Computed effects of sequence edits on a minibinder for a streptococcal DUF3284 domain-containing protein

The surface covered by the binder was built from helices and strands of the target, a DUF3284 domain-containing protein from Streptococcus. It was largely greasy, with aromatic and aliphatic side chains interspersed with polar and charged ones. The binder was a 68-residue minibinder of two helices joined by a loop. All structures and binding effects reported here were computed by a predictive model; none was measured at the bench.

Target sequence: MEIIKTADVSITALFQVVTDSLKRDYHENTLKKLTDEAIVPGLNYIKTFGSSQQHQIKVVVENFDAPNQYVVSFHSNRGKQTISYHFKALEANKTLIAYAQDLQASDIFQKGNRFLMNTVFKKSIEKQTQAQLDALVMHAKDLDTSEKERQS
Starting binder sequence: MSLKEKIIEVIKKAKKVLKNREKKIKKAIKSGKRYYGILDAFSNPEFLVLYQKLSELFSQFLKEEKKQ

Predicted structure:
């Protein structure tokens, strides 16, 4: 699934929101502080969730090329999800956002997964993803506004 | 509980997880508050787990239909 949009925000602010999100998630799941220097391809950690903490997923940073690219994957014994962000500055305060998401199940039953994704869940995932991108843009705008006020 | 009933129940749960996250994000946007769940790797891991369980159940269902 892919979404392309333009946003009236700086590329720096967009990528900072992504970086801050990664740092927060890392700390919530490891109780350790993630430094900028430690964010390199291959960085990974275990994410736990569920009402009794019964689920685990391995998070792997596949690429982190500031300010243009962030690629992360989520691994379980049953499959892999890959999320990709590409940013391109069109103007100082106007950025192209290219989002992609891929869900891969284990090899055995790929046809069933494609049917479920393309029919049962397609609209729900599109709606959630649009809301996620709107939130990303909103937070980036807040960062741009705060930077202007601090320098004025 | 039958295999078909398990599949339907997981579908309902997975759709609810997606809808609940969408609602949280939209509420946060309207109130101007941060929503850190959207920022923690930009995915829905709860949905991923349910989706993978559903794929397993659906594969079992197809296997049982072939035996008949």
């Amino acid at each position: 699934m892919e979404i392309i949009k333009t946003a009236d925000v700086s590329i720096t602010a967009l990528f900072q929101v992504v970086t801050d999100s990664l740092k927060r998630d890392y700390h919530e799941n490891t109780l350790k502080k993630l430094t900028d220097e430690a964010i390199v391809p291959g960085l990974n950690y275990i994410k736990t969730f569920g009402s009794s903490q019964q689920h685990q997923i391995k998070v792997v940073v596949e690429n982190f090329d500031a300010p243009n690219q962030y690629v992360v994957s989520f691994h379980s014994n049953r499959g892999k999800q890959t999320i990709s962000y590409h940013f391109k500055a069109l103007e100082a305060n106007k950025t192209l956002i290219a989002y992609a998401q891929d869900l891969q199940a284990s090899d055995i039953f790929q046809k069933g997964n494609r049917f479920l994704m393309n029919t049962v869940f397609k609209k729900s995932i599109e709606k959630q993803t649009q809301a996620q991108l709107d939130a990303l843009v909103m937070h980036a705008k807040d960062l741009d506004t705060s930077e202007k006020e601090r320098q004025s | 509980m039958s295999l078909k009933e398990k599949i339907i129940e997981v579908i309902k749960k997975a759709k609810k997880v997606l809808k609940n996250r969408e609602k949280k994000i939209k509420k946060a946007i309207k109130s101007g508050k941060r929503y850190y769940g959207i920022l923690d790797a930009f995915s829905n891991p709860e949905f991923l787990v349910l989706y993978q369980k559903l794929s397993e159940l659906f594969s079992q269902f197809l296997k049982e239909e072939k035996k008949q």

In the starting model, helix 1 of the binder ran along target residues Phe121, Ile125, Gln128 and Ala135, through binder residues such as Ala14, Leu18 and Ile29. Helix 2 placed Phe47, Leu48, Tyr51 and Leu54 against target Ile57, Leu103, Met117 and Phe121. The loop between them approached target Ser21, Phe74 and His139. This design was the first template. A variant replaced the template only when it was predicted to bind better.

The first variant carried Leu39 to Gln, in the loop, where Leu39 had packed on target Ser21. The edit's predicted change in binding was none. Gln39 packed on target Leu22 and Asp25 and hydrogen-bonded to Tyr45 and Tyr70, so the new polar contacts probably offset the lost greasy one.

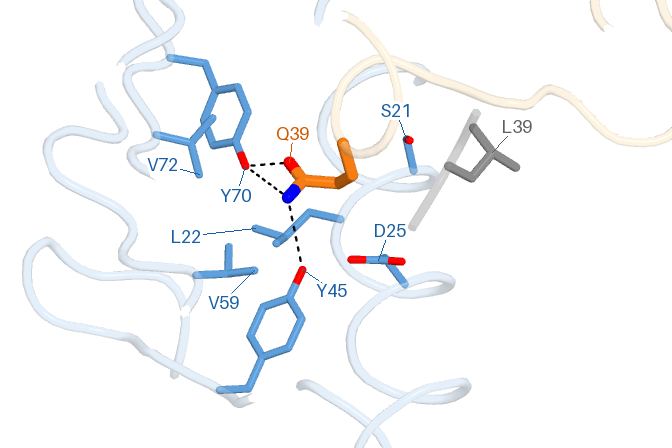
Leu39 to Gln, with the old side chain in gray, the new one in orange and target residues including Ser21, Leu22, Asp25, Tyr45 and Tyr70 in blue. Here and below, any dashes link polar atoms that lie close in one sampled model; the description keeps to bonds found in a majority of the models.

The next variant combined Ala14 to Pro, Leu18 to Glu and Phe42 to Tyr. In the template, Ala14 packed on target Phe121, Leu18 on Ser124 and Ile125, and Phe42 on Tyr85. Predicted affinity was greatly diminished versus the template. The modelled pose was too uncertain for its contacts to be read. Proline within a helix and a charge facing Ile125 were both plausible causes, but the edits were not separated.

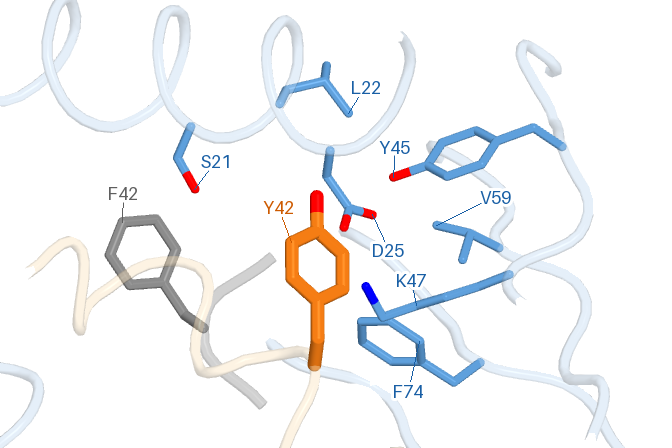
Phe42 to Tyr, laid onto the earlier design's pose, near target residues Asp25, Lys47 and Phe74.

Arg34 to Leu, Phe42 to Met and Tyr51 to Glu were then made together. Arg34 had packed on target His139 and Phe42 on Tyr85, while Tyr51 had packed on Leu103, Asn113, Met117 and Phe121. The complex was predicted to bind less tightly than the template. No reliable new contacts emerged; a negative charge at position 51, among greasy target residues, was a likely contributor.

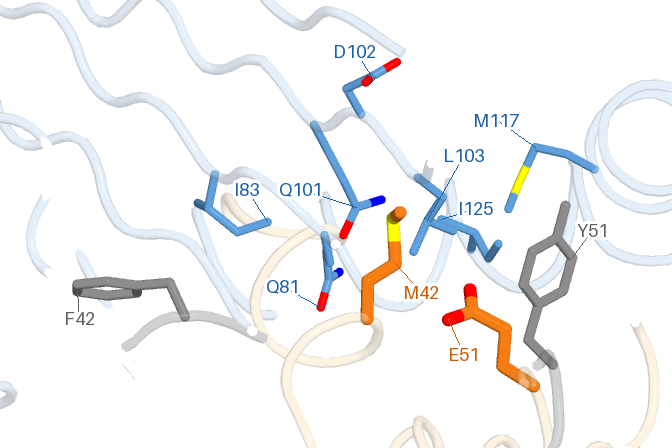
Phe42 to Met and Tyr51 to Glu, laid onto the earlier design's pose, near target residues Gln81, Ile83, Leu103 and Met117.

Another variant paired Ala41 to Trp with Phe47 to Ile. Ala41, in the loop, had only grazed target Ser21, Tyr70, Val72 and Ile83; Phe47, in helix 2, had packed on Leu103, Phe121 and Ile125. The pair seemed to hurt predicted binding. The pose was again unreliable, leaving open whether the bulk of Trp41 or the smaller side chain at 47 was responsible.

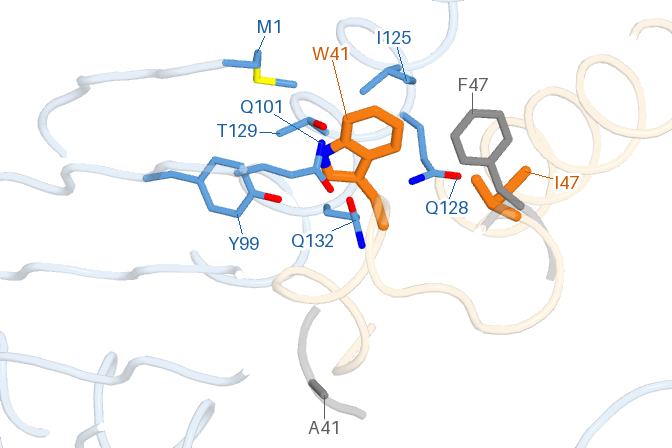
Ala41 to Trp and Phe47 to Ile, laid onto the earlier design's pose, near target residues Tyr99, Gln101, Ile125 and Gln132.

Phe47 to Ile was also tried with Leu48 to Ile, the latter replacing a side chain that had packed on target Ile57 and Gln81. With both edits in place, the target was predicted to be engaged worse than by the template. Neither isoleucine held a steady target contact, and Tyr51 lost its packing on Phe121. Lost greasy packing was the probable reason, though the two edits could not be told apart.

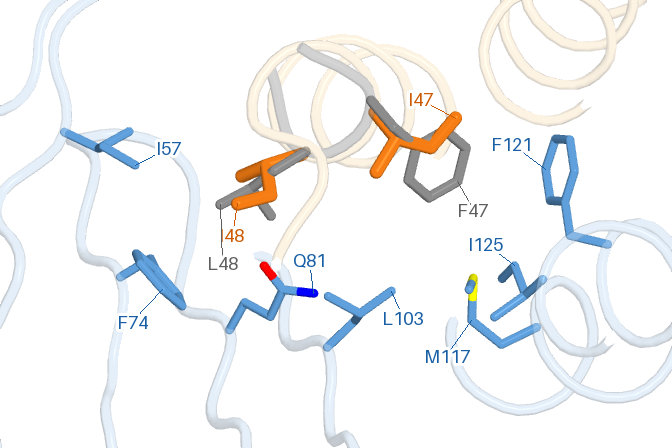
Leu48 to Ile and Phe47 to Ile, near target residues Ile57, Gln81, Leu103, Phe121 and Ile125.

In the loop, Arg34 to Glu was combined with Ile38 to Gly. Arg34 had packed on target His139, and Ile38 had only brushed Gln132. The complex showed unchanged predicted binding. Glu34 still packed on His139 and Gly38 made only slight contact with Ser21 and Asp25, which suggested that neither original side chain contributed much here.

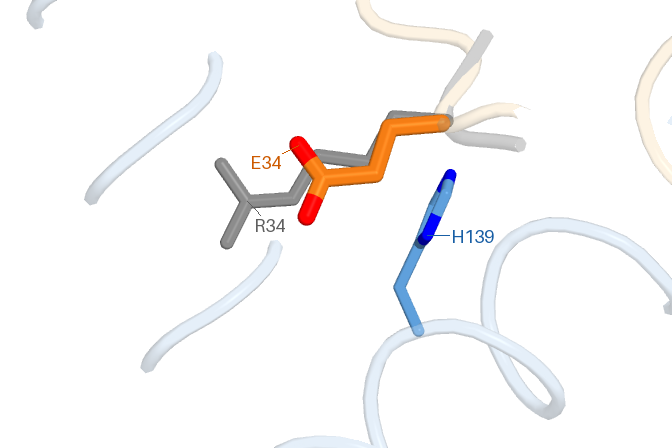
Arg34 to Glu, near target residue His139.

Ala41 to Val and Leu62 to Met were introduced together. Ala41 had made only light target contacts, and Leu62, in helix 2, had made no steady one. The predicted change in binding was an increase, and both edits passed into the template. Neither new side chain held a steady target contact, though Tyr51, Ser55 and Phe58 now packed on target Phe109. The contacts did not show which edit mattered.

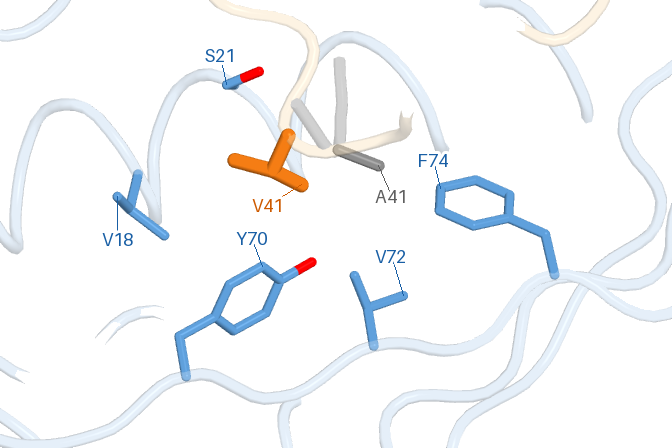
Ala41 to Val, near target residues Ser21, Tyr70, Val72 and Phe74.

On this template, Ile38 to His was paired with Phe47 to Val. Ile38 had lightly touched target Gln132 and Ala135, and Phe47 had packed on Phe121 and Ile125. Predicted affinity fell far below that of the template. No dependable contacts could be read, but the smaller side chain at 47 probably filled less of the greasy surface.

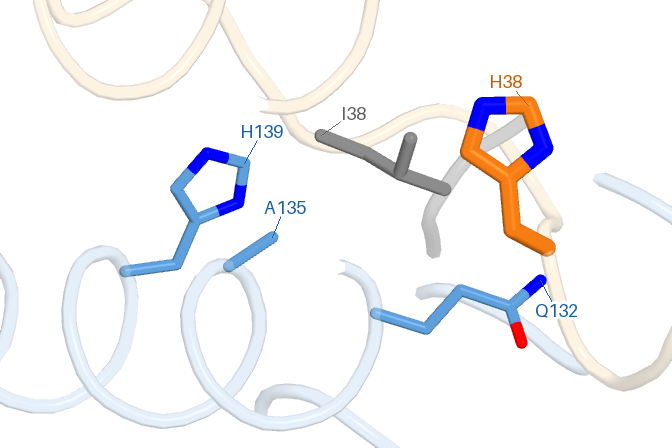
Ile38 to His, near target residues Gln132, Ala135 and His139.

Leu54 to Met was made alone, in helix 2, where Leu54 had packed on target Leu116 and Phe121. The variant was predicted to bind less tightly than the template. Met54 kept both contacts, but the pose shifted: Phe42 moved onto Gln81 and Leu103, and the hydrogen bond from Asn44 to Gln128 was lost. The cost may therefore have come from the shift rather than from contacts at position 54 itself.

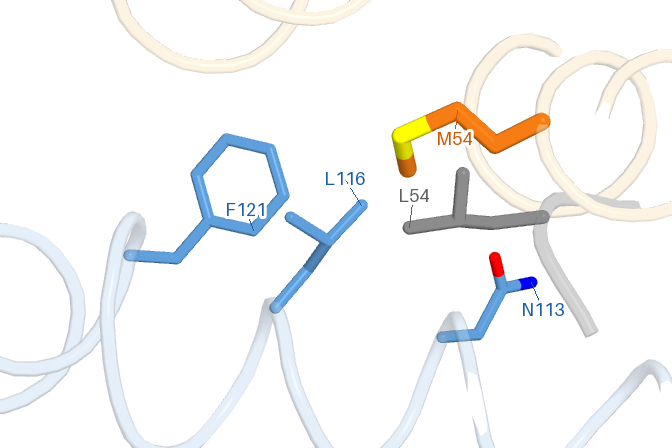
Leu54 to Met, near target residues Asn113, Leu116 and Phe121.

Three helix 2 edits followed: Leu48 to Phe, Gln52 to Leu and Ser59 to Thr. Leu48 had packed on target Ile57 and Gln81, Gln52 had packed on Arg78 and hydrogen-bonded to Ser76, and Ser59 had grazed Ile108. Together they seemed to help predicted binding, and all three were carried forward. Phe48 reached Ile57, Phe74, Gly79, Lys80, Gln81 and Leu103, while Leu52 packed on Arg78, Gly79 and Ala105. Broader greasy packing was a likely reason, with the credit undivided.

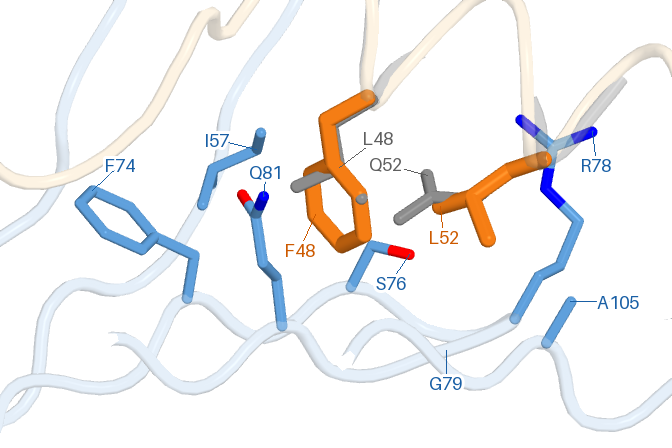
Leu48 to Phe and Gln52 to Leu, near target residues Ile57, Phe74, Arg78, Gly79, Gln81 and Ala105.

Leu18 to Gln was tested alone in helix 1, where Leu18 had packed on target Ser124 and Ile125. With Gln18 in place, the target was predicted to be engaged far worse than by the template. Gln18 hydrogen-bonded to Gln128 but no longer packed on Ser124 or Ile125, so the polar contact probably did not repay the lost greasy one.

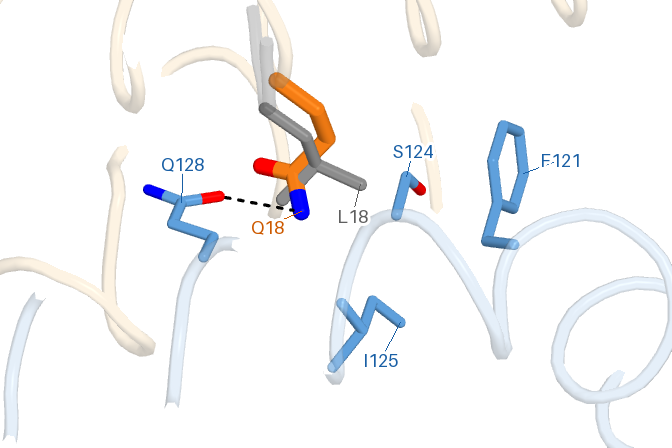
Leu18 to Gln, near target residues Phe121, Ser124, Ile125 and Gln128.

Ser43 to Pro was a single edit in the loop, just before helix 2, where Ser43 had packed on target Phe74. The complex showed greatly improved predicted binding, and Pro43 entered the template. Pro43 packed on both Phe74 and Ile83, and Val41 now packed on Asp25 and Phe74. Proline's greasy, rigid ring probably suited this spot better than serine.

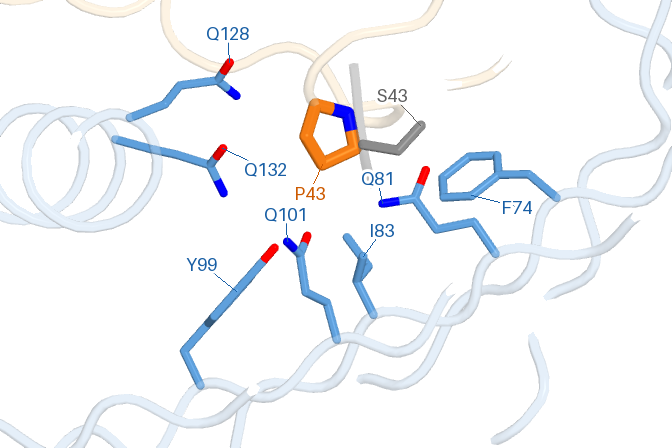
Ser43 to Pro, near target residues Phe74, Gln81, Ile83 and Tyr99.

Leu18 to Ala, Phe58 to Leu and Lys67 to Ala were then combined. Leu18 had packed on target Phe121, Ser124 and Ile125, and Phe58 on Asn113 and Leu116; Lys67 had made no steady contact. The predicted change in binding was none. Ala18 kept only Ser124 and Leu58 only Leu116. A smaller greasy residue at 18 was apparently tolerable in this combination, unlike glutamine there.

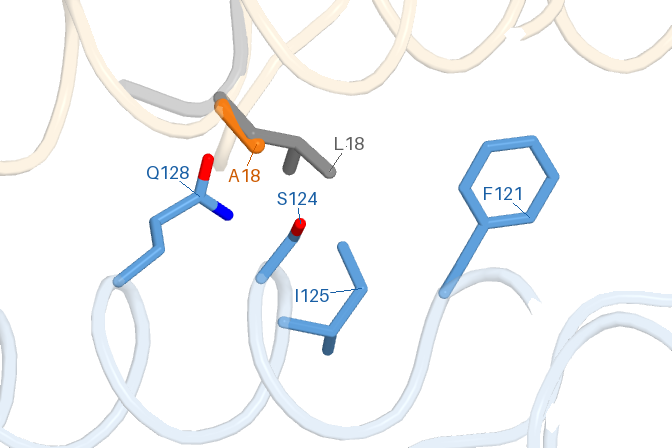
Leu18 to Ala, near target residues Phe121, Ser124, Ile125 and Gln128.

Arg21 to Ser was joined with Phe42 to Lys. Arg21 had packed on target Gln128, and Phe42, in the current template, on Lys47, Phe49, Ile57 and Phe74. Predicted affinity was diminished versus the template. Ser21 still contacted Gln128, now with a hydrogen bond, whereas Lys42 kept only Phe74. The loss of aromatic packing at 42 was the likelier cause, though not an isolated one.

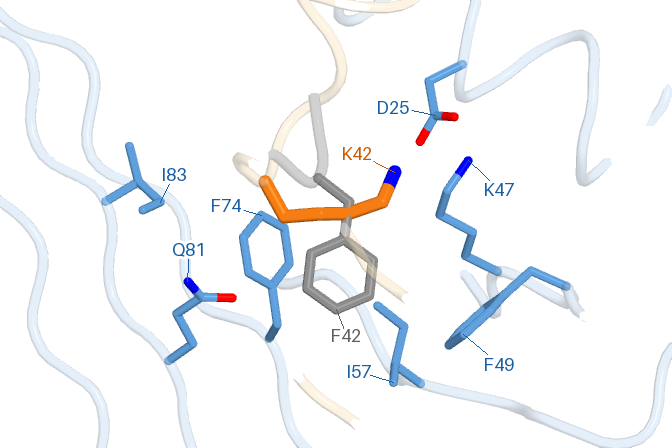
Phe42 to Lys, near target residues Asp25, Lys47, Phe49, Ile57 and Phe74.

Ser55 to Ala was made alone in helix 2. Ser55 had packed on target Met117 and hydrogen-bonded to Asp107, with a backbone hydrogen bond to Asn113. The variant was predicted to bind as tightly as the template. Ala55 kept only the packing on Met117, so the hydrogen bonds appeared to add little.

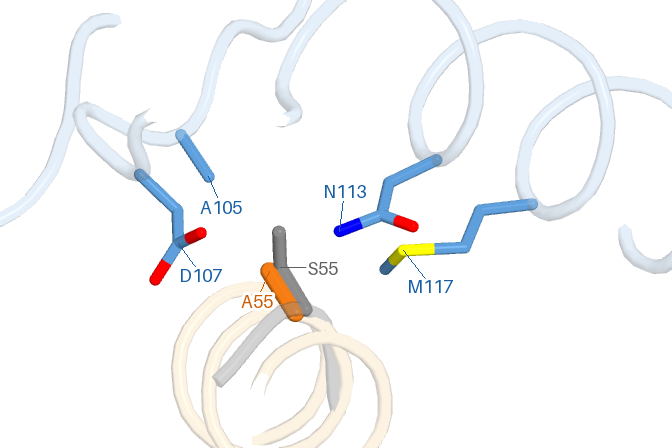
Ser55 to Ala, near target residues Ala105, Asp107, Asn113 and Met117.

Arg21 to Leu, Ile29 to Met and Arg34 to Pro were tried together. Arg21 had packed on target Gln128, Ile29 on Asp134, Ala135 and Met138, and Arg34 had formed a salt bridge with Asp142. The set seemed neutral for predicted binding. Leu21 and Met29 kept their predecessors' contacts, while Pro34 merely grazed His139, which suggested that the salt bridge was dispensable.

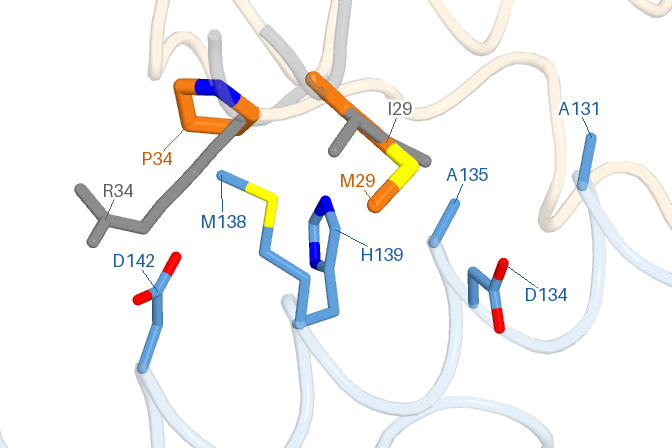
Ile29 to Met and Arg34 to Pro, near target residues Asp134, Ala135, Met138, His139 and Asp142.

Ser55 to Ala returned alongside Lys63 to Asp, near the end of helix 2, where Lys63 had packed on target Phe109. With both in place, the target was predicted to be engaged worse than by the template. Asp63 gave up Phe109 for a salt bridge with Lys111. Because Ser55 to Ala alone had been neutral on this template, the cost probably involved Asp63.

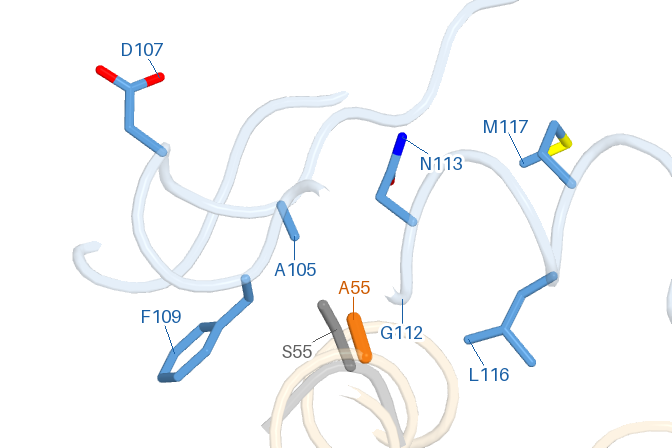
Ser55 to Ala, near target residues Ala105, Asp107, Phe109, Asn113 and Met117.

Ala14 to Val and Tyr51 to Phe were combined. Ala14 had packed on target Phe121, and Tyr51 on Leu103 and Met117. The complex showed severely impaired predicted binding. Yet Val14 still packed on Phe121, and Phe51 touched more of the target than Tyr51 had, adding Asn113, Leu116 and Phe121. The contacts did not explain the loss.

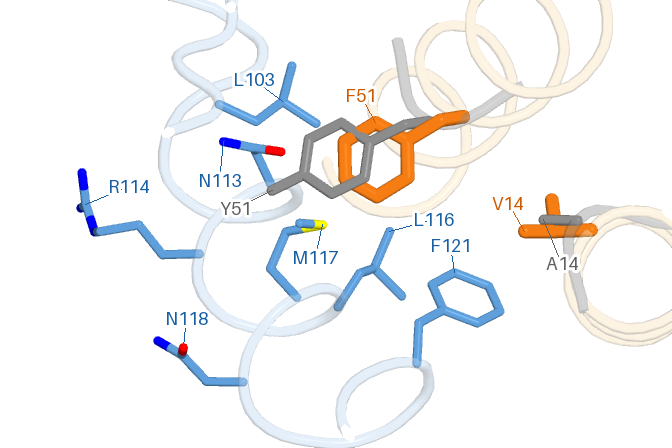
Tyr51 to Phe and Ala14 to Val, near target residues Leu103, Asn113, Leu116, Met117 and Phe121.

Leu39 to Gln was combined with Phe42 to Lys. Leu39 had packed on target Ala135, Leu136 and His139, with a backbone hydrogen bond to Ser21; Phe42 had packed on Lys47, Phe49, Ile57 and Phe74. The predicted change in binding was a decrease. Gln39 packed on Arg24 and hydrogen-bonded to Glu28. Lys42 formed salt bridges with Asp25 and Glu28 but lay near the like charge of Lys47. These polar gains probably did not make up for the lost greasy packing.

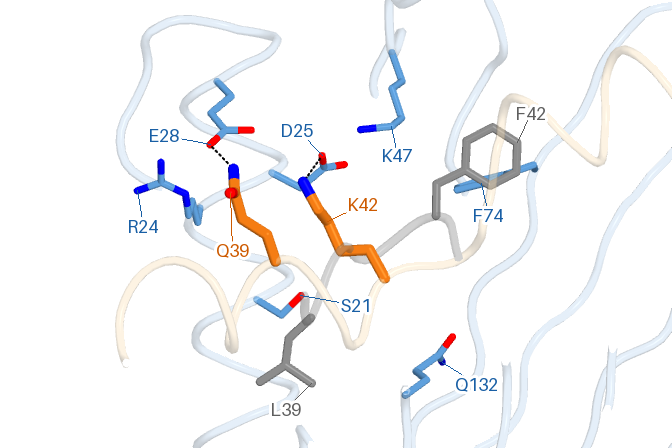
Phe42 to Lys and Leu39 to Gln, near target residues Arg24, Asp25, Glu28, Lys47 and Phe74.

The best design overall was therefore the template set by Ser43 to Pro, which also carried Val41, Phe48, Leu52, Thr59 and Met62. It was predicted to bind far better than the starting design.

Best binder sequence: MSLKEKIIEVIKKAKKVLKNREKKIKKAIKSGKRYYGILDVFPNPEFFVLYLKLSELFTQFMKEEKKQ

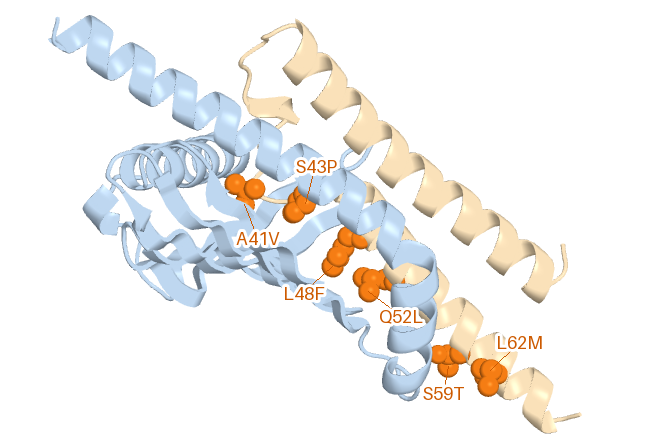
The whole final complex, with the target in pale blue, the binder in pale orange and the side chains that differ from the start as orange spheres.

Overall, the predictions favored a binder that kept greasy side chains against the target's greasy surface. The clearest single gain was proline at 43, beside target Phe74 and Ile83. Position 18, facing Phe121 and Ile125, favored a nonpolar residue: glutamine alone was costly, while alanine was tolerated in combination. Leucine was preferred over methionine at 54. Phenylalanine appeared to suit 42 and 47, since every variant that replaced either one scored worse, although always alongside other edits. Phenylalanine at 48 and leucine at 52 arrived together in an improved design, so their separate worth remained open. Tyrosine at 51 was best kept, again on combined evidence.

Positions 21, 34 and 55 looked more permissive, and the polar contacts lost at 34 and 55 carried little predicted cost. The predictions advised against polar or charged replacements at 18 and 42, against proline within helix 1, and, more tentatively, against an acidic residue at 63. A new hydrogen bond or salt bridge was not, by itself, a reason to give up greasy packing on this target.